# A nanobody against a C_GCAxxG_C_C family protein

The target was a C_GCAxxG_C_C family protein from Eubacteriales Family XIII. Incertae Sedis, possibly a single domain of it: MKEVTEIPEKTDSKEEEIFNNFGKGICCAAQVFGALAPYCGIDPDQARKIASCFGSGMTCGGTCGCVTGALMAIGCKYGNFKPDQMDQRAVLFDKRKEFLQKFVSRFGSCNCPELLMDYDPGNPQDLEVIKSRKLMLKVCAPMVIAAIETGRSILEE

The starting binder was a nanobody (VHH): EVQLVESGGGLVQPGGSLRLSCTTSTSLFRFFIMGWYRQAPGKQRELVASILFVGTTDYADSMKGRFTISRDNARNTVFLEMNNLTTEDTAVYYCNALNIRKRRPEKDYWGQGTQVTVSS

In silico complex, binder last:
Amino acid sequence: MKEVTEIPEKTDSKEEEIFNNFGKGICCAAQVFGALAPYCGIDPDQARKIASCFGSGMTCGGTCGCVTGALMAIGCKYGNFKPDQMDQRAVLFDKRKEFLQKFVSRFGSCNCPELLMDYDPGNPQDLEVIKSRKLMLKVCAPMVIAAIETGRSILEE
Amino acid sequence: EVQLVESGGGLVQPGGSLRLSCTTSTSLFRFFIMGWYRQAPGKQRELVASILFVGTTDYADSMKGRFTISRDNARNTVFLEMNNLTTEDTAVYYCNALNIRKRRPEKDYWGQGTQVTVSS
Repeated sequence: MKEVTEIPEKTDSKEEEIFNNFGKGICCAAQVFGALAPYCGIDPDQARKIASCFGSGMTCGGTCGCVTGALMAIGCKYGNFKPDQMDQRAVLFDKRKEFLQKFVSRFGSCNCPELLMDYDPGNPQDLEVIKSRKLMLKVCAPMVIAAIETGRSILEE
Repeated sequence: EVQLVESGGGLVQPGGSLRLSCTTSTSLFRFFIMGWYRQAPGKQRELVASILFVGTTDYADSMKGRFTISRDNARNTVFLEMNNLTTEDTAVYYCNALNIRKRRPEKDYWGQGTQVTVSS
């Protein structure tokens, strides 16, 4: 059976750092929200804590942690949080739409298993394939970087 | 079925540049590792470069720095920019798509090839 070509990027230190953080238990959602925290006025440690359950599609075939982490940051800056804040909610929804459109246009989906070639990290057999093909490094780490870049751009508008 | 259409080959002088492109119409483009291979006369087909949908790349050692693979997922297109060409780069260049999706047989798809000739 033909194997995925090993793609050792000549040391992109940012992708390797993100991958190393996965190994230290910091999920993609936590890394994205933590990196965006300065741009939405929240402590990075608190951001990572809040995002900590949202990696790996929440292990239920759910939304990519790169997306949920970015949306947490957008909500942190623009979110309505009291009754009748409809103007603020409209701004929030525009920012959410912009992020989702850019992410889906670039990567084709916001669903974790779909982005991982239909391998679900919540399934133990699929997780073995994700690990052996290094998809956390080769797919998820680049998406973390892209989500941070896109999220930052939106937060600075 | 997946069809790959290459373009951009031709005759170029040493030191010159070419840009190859390969387009497919499948909505499943993001599940493919896209790649360029080449085959010089009398030689085996060899990998030049490959790229995942997120932009992660792999290059054969001798091509690194001179050749750049990229992809435009919105247009279902992969490119190979070739710079500082030498006569040793003369070959037929093939676009390749490898499906790595779960529940599908891993199957390569190949273009018909485009000739690149570097001649002084």

The site combined a hydrophobic surface on the target's helices (Phe107, Leu115, Val139, Pro142) with a neighbouring loop (Met117, Asp118, Tyr119), bordered by charged residues such as Asp126, Arg133 and Lys138. The binder's CDR2 covered the hydrophobic surface, CDR3 lay along the loop, and CDR1 reached target Glu114 and Met117.

All structures were predicted, and all effects on binding were inferred from scoring their interfaces, with nothing measured. Each candidate was built on and compared with the template, the best design up to that point. Numbering is sequential along each chain, with no antibody scheme applied.

## CDR3 and the surface around target Met117

The first candidate, R101S with K102L, scored far below the starting template. Binder Arg101 had formed a salt bridge with target Asp118, and Lys102 another with target Asp126. The candidate could not be placed reliably, plausibly because neither replacement could pair with these acids.

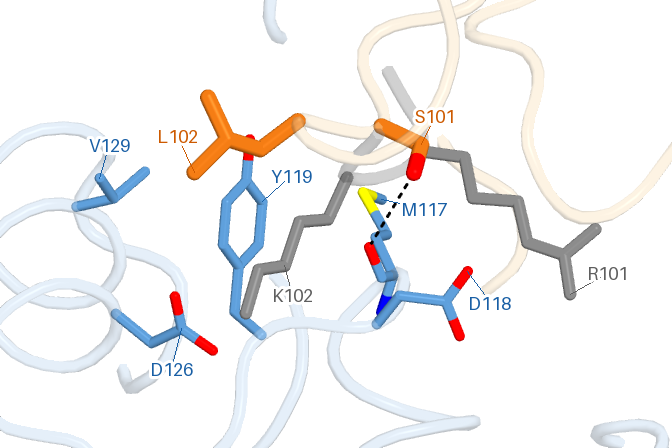
K102L and R101S near target Asp118, Tyr119 and Asp126, with old side chains gray, new ones orange and target residues blue. Each close-up shows one of several predicted models, with close polar atoms joined by dashes; the text counts only contacts that most of the models share.

F53L with I100K also underperformed badly in silico and gave no dependable pose. Binder Phe53 had rested on target Phe107, Leu115, Met117 and Val139, and Ile100 on Met117. Losing the ring or bringing a charge to that nonpolar contact could each have been responsible.

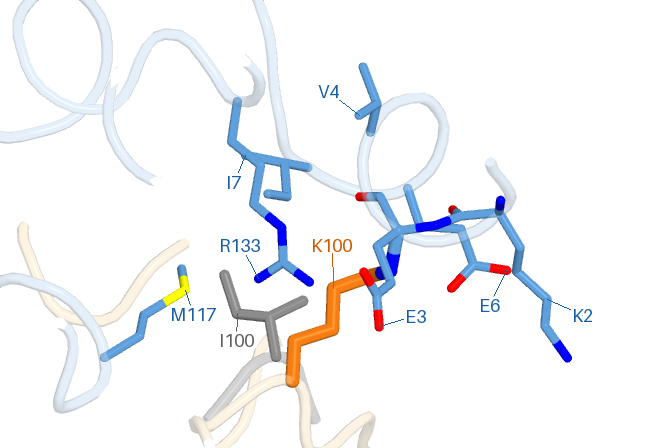
I100K beside target Met117 and Arg133.

N99S with I100F scored above the template and replaced it. Binder position 99 made no lasting contact either way. Ile100 had touched target Met117 and hydrogen-bonded through its backbone to Arg133, whereas Phe100 spread across target Ile7, Met117, Tyr119, Arg133 and Leu135. The ring probably filled this largely hydrophobic recess better, although N99S may have contributed.

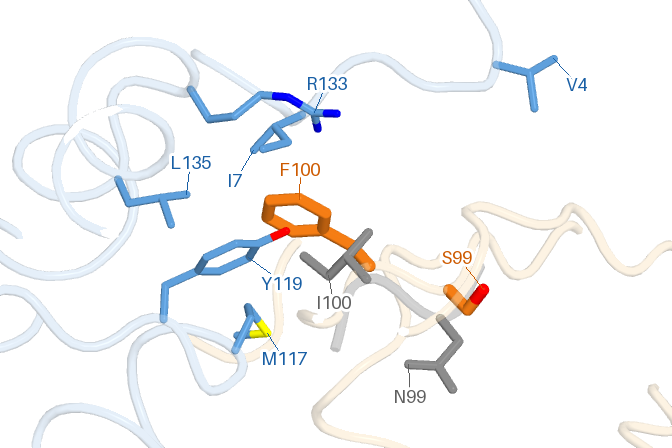
I100F and N99S with target Ile7, Met117, Tyr119, Arg133 and Leu135.

Combining V54I and F100R gave a score far below the new template. Binder Val54 had nestled among target Phe107, Val139, Pro142 and Met143, where isoleucine may have been crowded, and arginine at 100 would have brought a positive charge near target Arg133. With no trustworthy pose, both explanations remained conjecture.

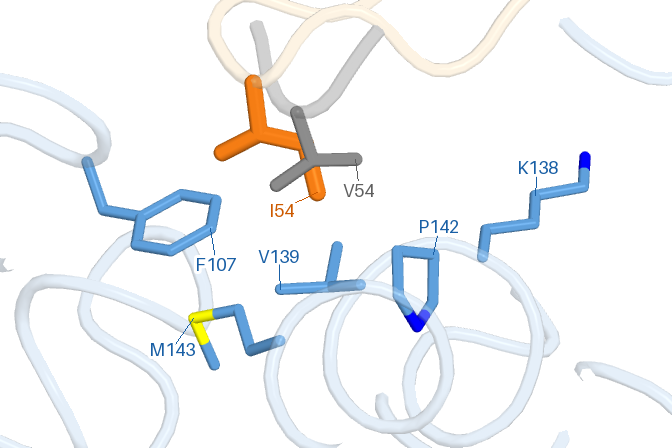
V54I among target Phe107, Val139, Pro142 and Met143.

## CDR1 and the margins of the interface

R30S alone outperformed the template by a wide margin in silico and was carried forward. Binder Arg30 had leaned on target Glu114 and hydrogen-bonded to its backbone, while Ser30 made no persistent contact. The nanobody shifted, bringing its Phe29 onto target Arg106, Phe107 and Gly108. In exchange, binder Phe31 left target Met117, Phe53 left target Phe107, and Thr56 lost its hydrogen bond to the backbone of target Lys138. The long arginine had apparently stood in the way of a better fit.

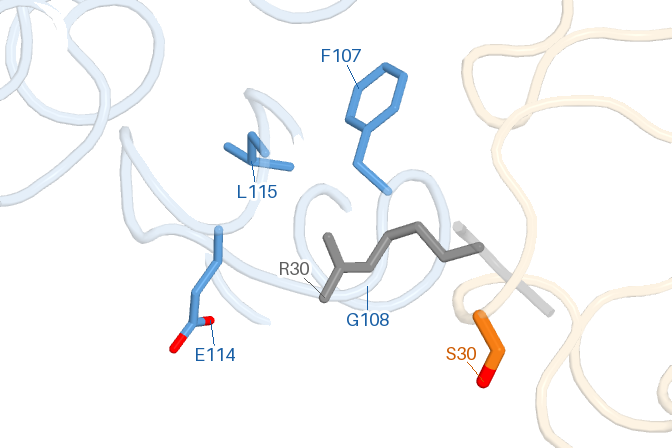
R30S near target Phe107, Gly108, Glu114 and Leu115.

D108N scored far below this template. Binder Asp108 had no stable partner, and the asparagine only grazed target Glu3 and Val4. The pose moved, with binder Tyr37, Arg45 and Leu52 gaining contacts on the target's N-terminal stretch while Phe29 came off its patch. That trade probably accounted for the drop.

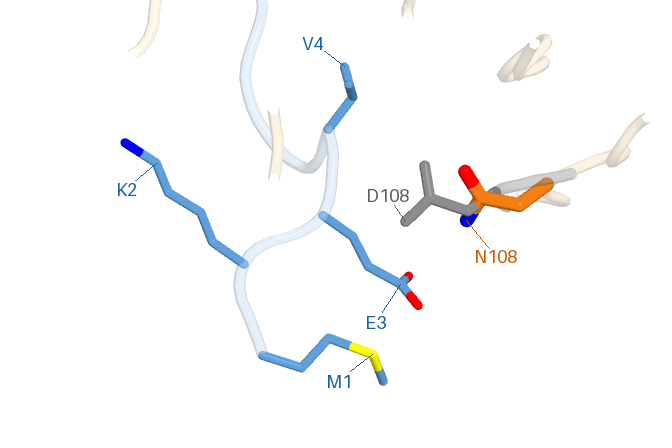
D108N beside target residues Met1 to Val4.

T57A likewise underperformed heavily in silico. Neither side chain at this CDR2 position engaged the target, so local contacts offered no explanation. The pose changed nonetheless: binder Phe53 and Thr56 recovered their earlier contacts, and Phe29 again lost its seat.

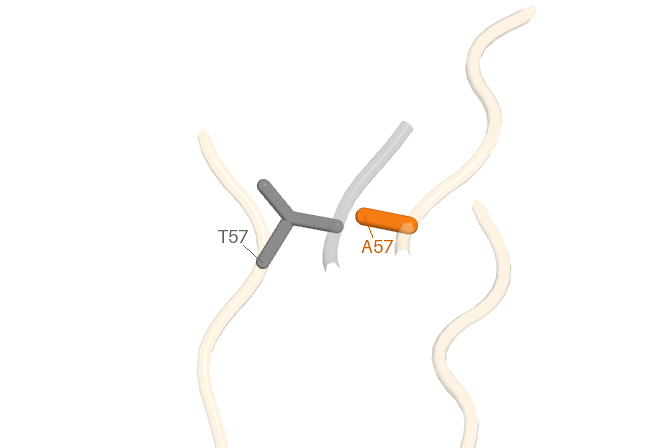
T57A, with no target residue close enough to be drawn.

## The hydrophobic core and its surroundings

The candidate bearing F32Y, F53V, F100L and D108E scored far below the template. Binder Phe32 had contacted target Val4, Met117, Leu135 and Val139, but the more polar tyrosine held none of them. Val53 merely brushed target Arg106, Leu100 had only a backbone hydrogen bond to target Arg133, and Glu108 found no partner. Binder Phe29 disengaged too as the pose shifted. So much aromatic packing vanished together that no single substitution could be blamed.

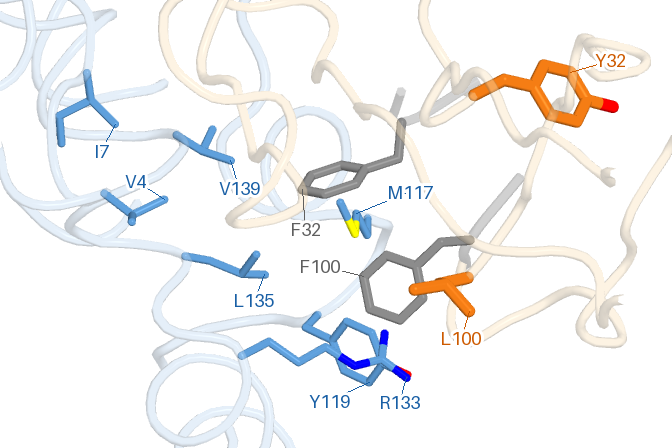
F100L and F32Y near target Met117, Tyr119, Arg133, Leu135 and Val139.

V54T, Y59H, N96S and R103Y together scored about level with the template, which was kept. Threonine, shaped much like valine, held binder position 54 against target Phe107 and Val139 but lost Pro142. Ser96 skimmed target Val4, and His59 and Tyr103 stayed clear, as their predecessors had. Similar size at 54 seemed enough to tolerate some polarity.

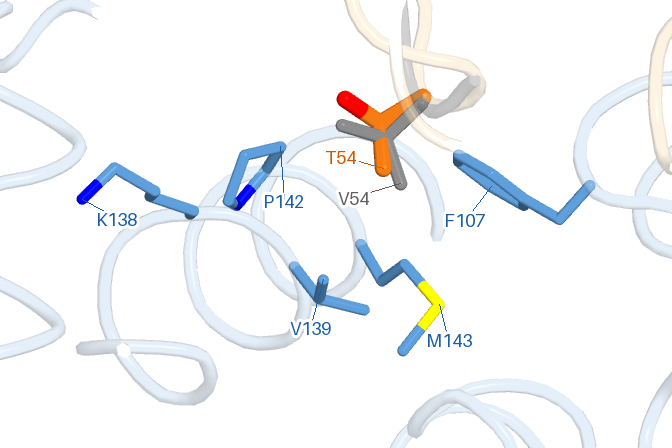
V54T near target Phe107, Val139 and Pro142.

I33A, T57A, F100W and D108N jointly outperformed the template in silico, and all four were carried forward. Binder Trp100 kept phenylalanine's contacts with target Met117, Tyr119 and Arg133, and exchanged Val4 for Leu135. Ala33 gave up isoleucine's contact with target Ile7, and positions 57 and 108 stayed off the target. The broader indole was a plausible source of the gain, but was not tested alone. T57A and D108N had each been very costly singly, so their effects evidently depended on context. Binder Phe29 stayed seated this time.

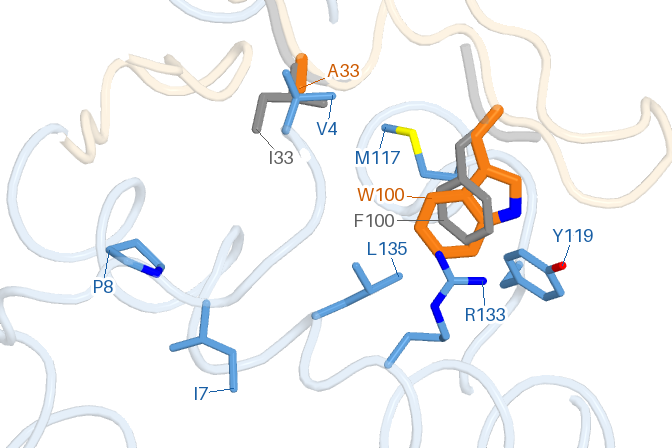
F100W and I33A with target Ile7, Met117, Tyr119, Arg133 and Leu135.

With F29L, V54I, Y59K and N96E, the score fell far below the updated template. Binder Leu29 retained only target Phe107, and Ile54, though larger than valine, only target Val139. Lys59 made no contact, and Glu96 hardly reached target Met1. Binder Phe53 also lost target Leu115, suggesting that hydrophobic side chains of the wrong shape had loosened this whole edge.

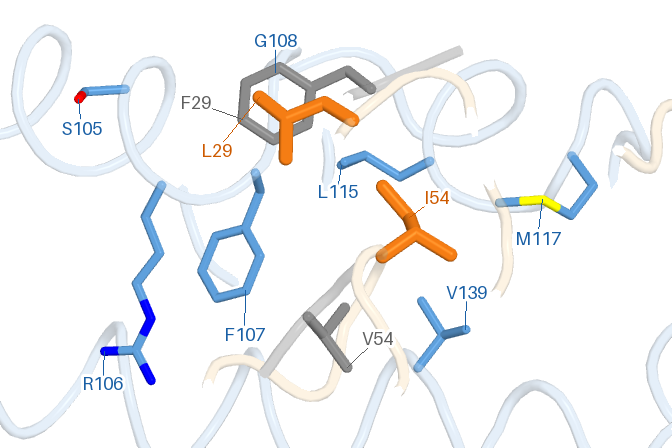
V54I and F29L near target Arg106, Phe107, Gly108 and Val139.

## CDR2 and its neighbouring contacts

D58N, N96I, L98T and K102M together underperformed severely in silico, leaving the pose uncertain. In the template, binder Asp58 had met target Pro8 and the backbone of Glu9, Leu98 had touched target Thr5, and Asn96 had been free. Methionine at 102 kept much of lysine's length but could not form the salt bridge to target Asp126, one likely cost among several.

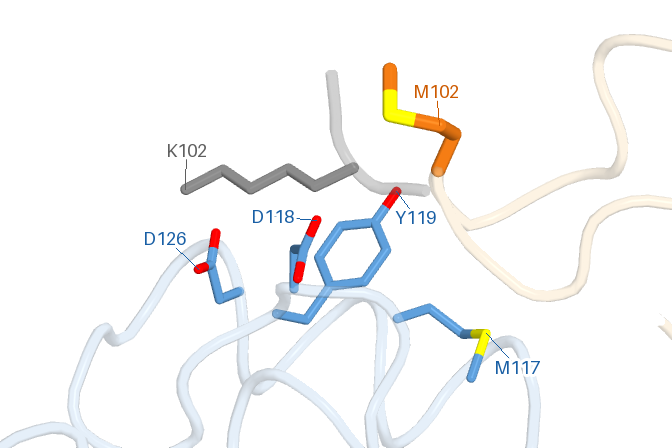
K102M, laid onto the earlier design's pose, with target Met117, Asp118, Tyr119 and Asp126.

F29S with V54Y scored far below the template. Binder Tyr54 actually gained contacts, including a hydrogen bond to the backbone of target Lys138, but Ser29 scarcely reached target Gly108. Binder Leu52 slipped off target Lys138 and Phe53 off target Leu115. The tyrosine either failed to compensate for the missing ring at 29 or itself displaced its neighbours.

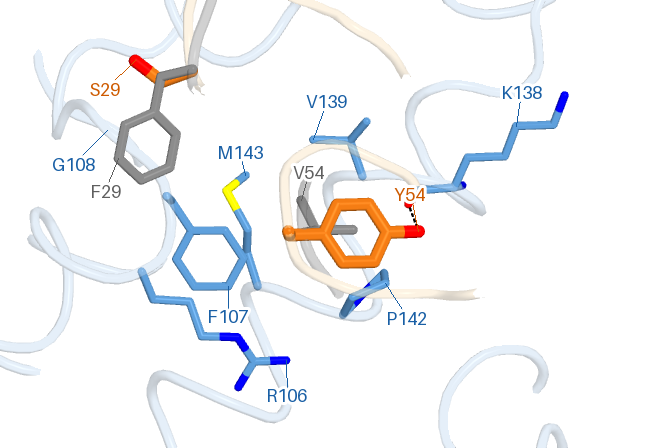
V54Y and F29S with target Arg106, Phe107, Gly108, Lys138 and Val139.

A large drop below the template also followed L52Y, F53T, D58E and R101S. Binder Tyr52 added a hydrogen bond to target Lys138, but Thr53 lost the ring's packing on target Leu115, Met117 and Val139. Glu58 no longer bonded to the backbone of target Glu9, and Ser101 gave up both the salt bridge to target Asp118 and a hydrogen bond to the Glu114 backbone. These losses presumably outweighed the new bond.

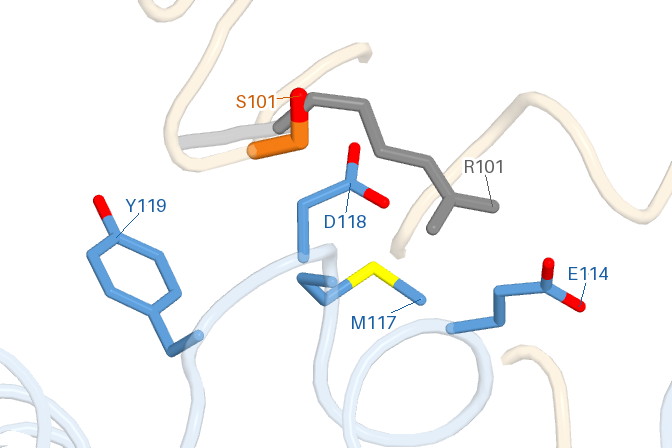
R101S near target Glu114, Met117 and Asp118.

L52G by itself scored far below the template, with no convincing placement. Binder Leu52 had lain against target Lys138, whose long aliphatic stem suits a hydrophobic partner. Glycine removed that side chain and may also have made CDR2 too flexible.

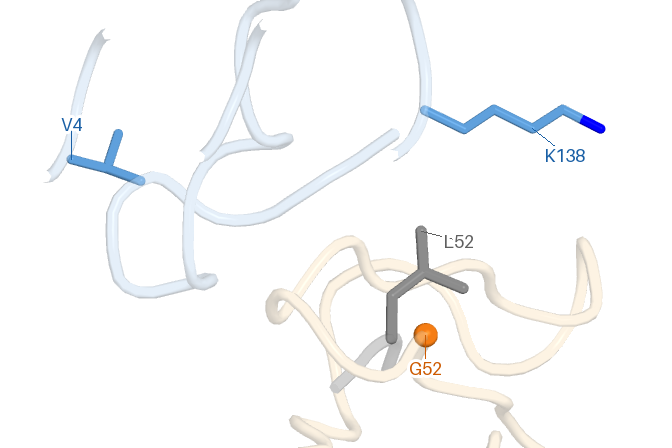
L52G with target Val4 and Lys138.

## CDR1 and CDR3 around target Leu135

A33E with W100I underperformed sharply in silico. Binder Glu33, like the alanine, made no regular contact, while Ile100 only glanced off target Met117 and Arg133, leaving Tyr119 and Leu135. The pose shifted and binder Phe29 lost its patch. This fitted a preference for an aromatic ring at 100, though the new charge at 33 could also have mattered.

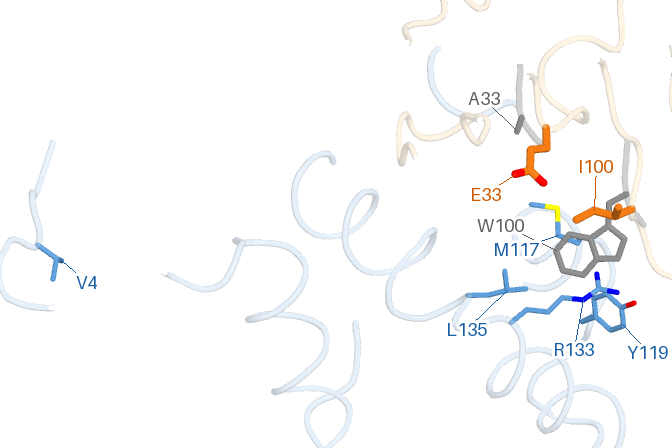
W100I and A33E near target Met117, Tyr119, Arg133 and Leu135.

F32I scored on a par with the template and was not adopted. Binder Ile32 kept target Met117 and traded Leu135 for Ile7, while binder Trp100 gained target Val129 and Tyr37 hydrogen-bonded to target Thr5. A ring therefore seemed dispensable at 32 if hydrophobic packing remained.

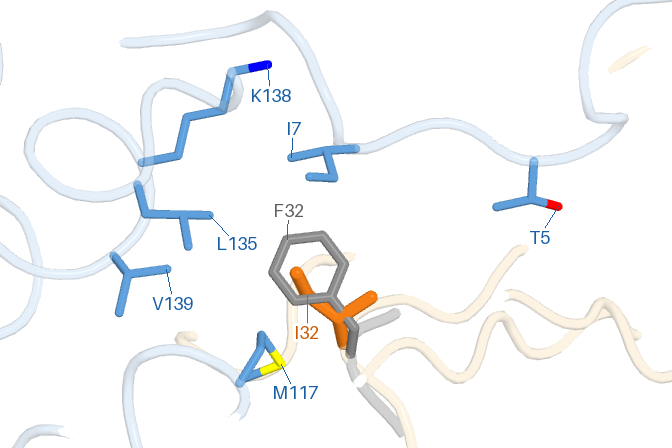
F32I among target Ile7, Met117, Leu135 and Val139.

F32L, W100R, K102D and E106D together scored far below the template. Binder Leu32 and Arg100 both touched target Met117 but lost Leu135, and the arginine left target Tyr119 and Arg133, bonding instead to the Glu114 backbone. Binder Asp106 preserved the salt bridge to target Arg133. Asp102 lost all the lysine's steady contacts, as might be expected of an acid facing target Asp118 and Asp126. New contacts elsewhere, including a salt bridge from binder Asp61 to target Lys10, did not compensate.

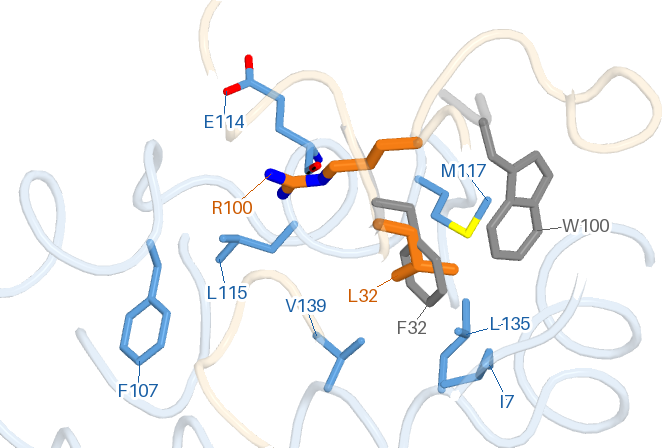
W100R and F32L near target Glu114, Met117 and Leu135.

## The interface as a whole

The best design carried R30S, I33A, T57A, N99S, I100W and D108N, and scored far above the start, with a confidently predicted interface.

Its sequence was: EVQLVESGGGLVQPGGSLRLSCTTSTSLFSFFAMGWYRQAPGKQRELVASILFVGTADYADSMKGRFTISRDNARNTVFLEMNNLTTEDTAVYYCNALSWRKRRPEKNYWGQGTQVTVSS

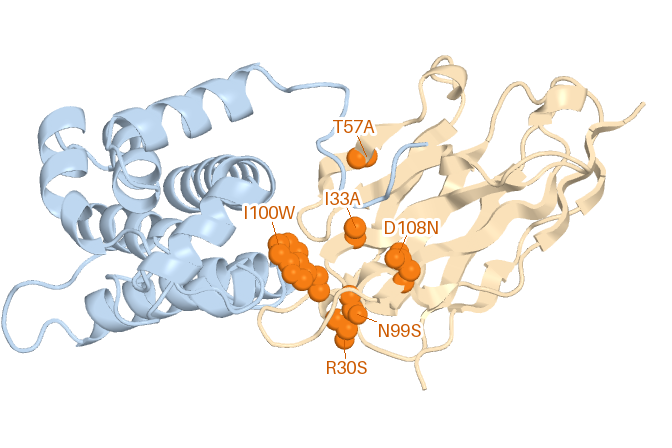
The final complex, with the target pale blue, the binder pale orange and side chains that differ from the start as orange spheres.

The predictions favored a binder with aromatic rings spread across the target's hydrophobic surface: Phe29 on target Arg106, Phe107 and Gly108, Phe53 on target Leu115, Met117 and Val139, and tryptophan or phenylalanine at 100 against target Met117, Tyr119 and Arg133. Supporting these, they favored leucine at binder position 52, compact valine or threonine at 54, phenylalanine or isoleucine at 32, and serine over arginine at 30. At the rim, binder Arg101, Lys102 and Glu106 complemented target Asp118, Asp126 and Arg133, respectively.

The models argued against shrinking the rings at binder positions 29, 53 and 100, placing a positive charge at 100, enlarging 54, or removing the positive charges at 101 and 102, though this evidence came from combined substitutions. Glycine at 52 was disfavored on its own. Even positions without target contacts could move the predicted pose, and every shift that unseated binder Phe29 came with a much lower score.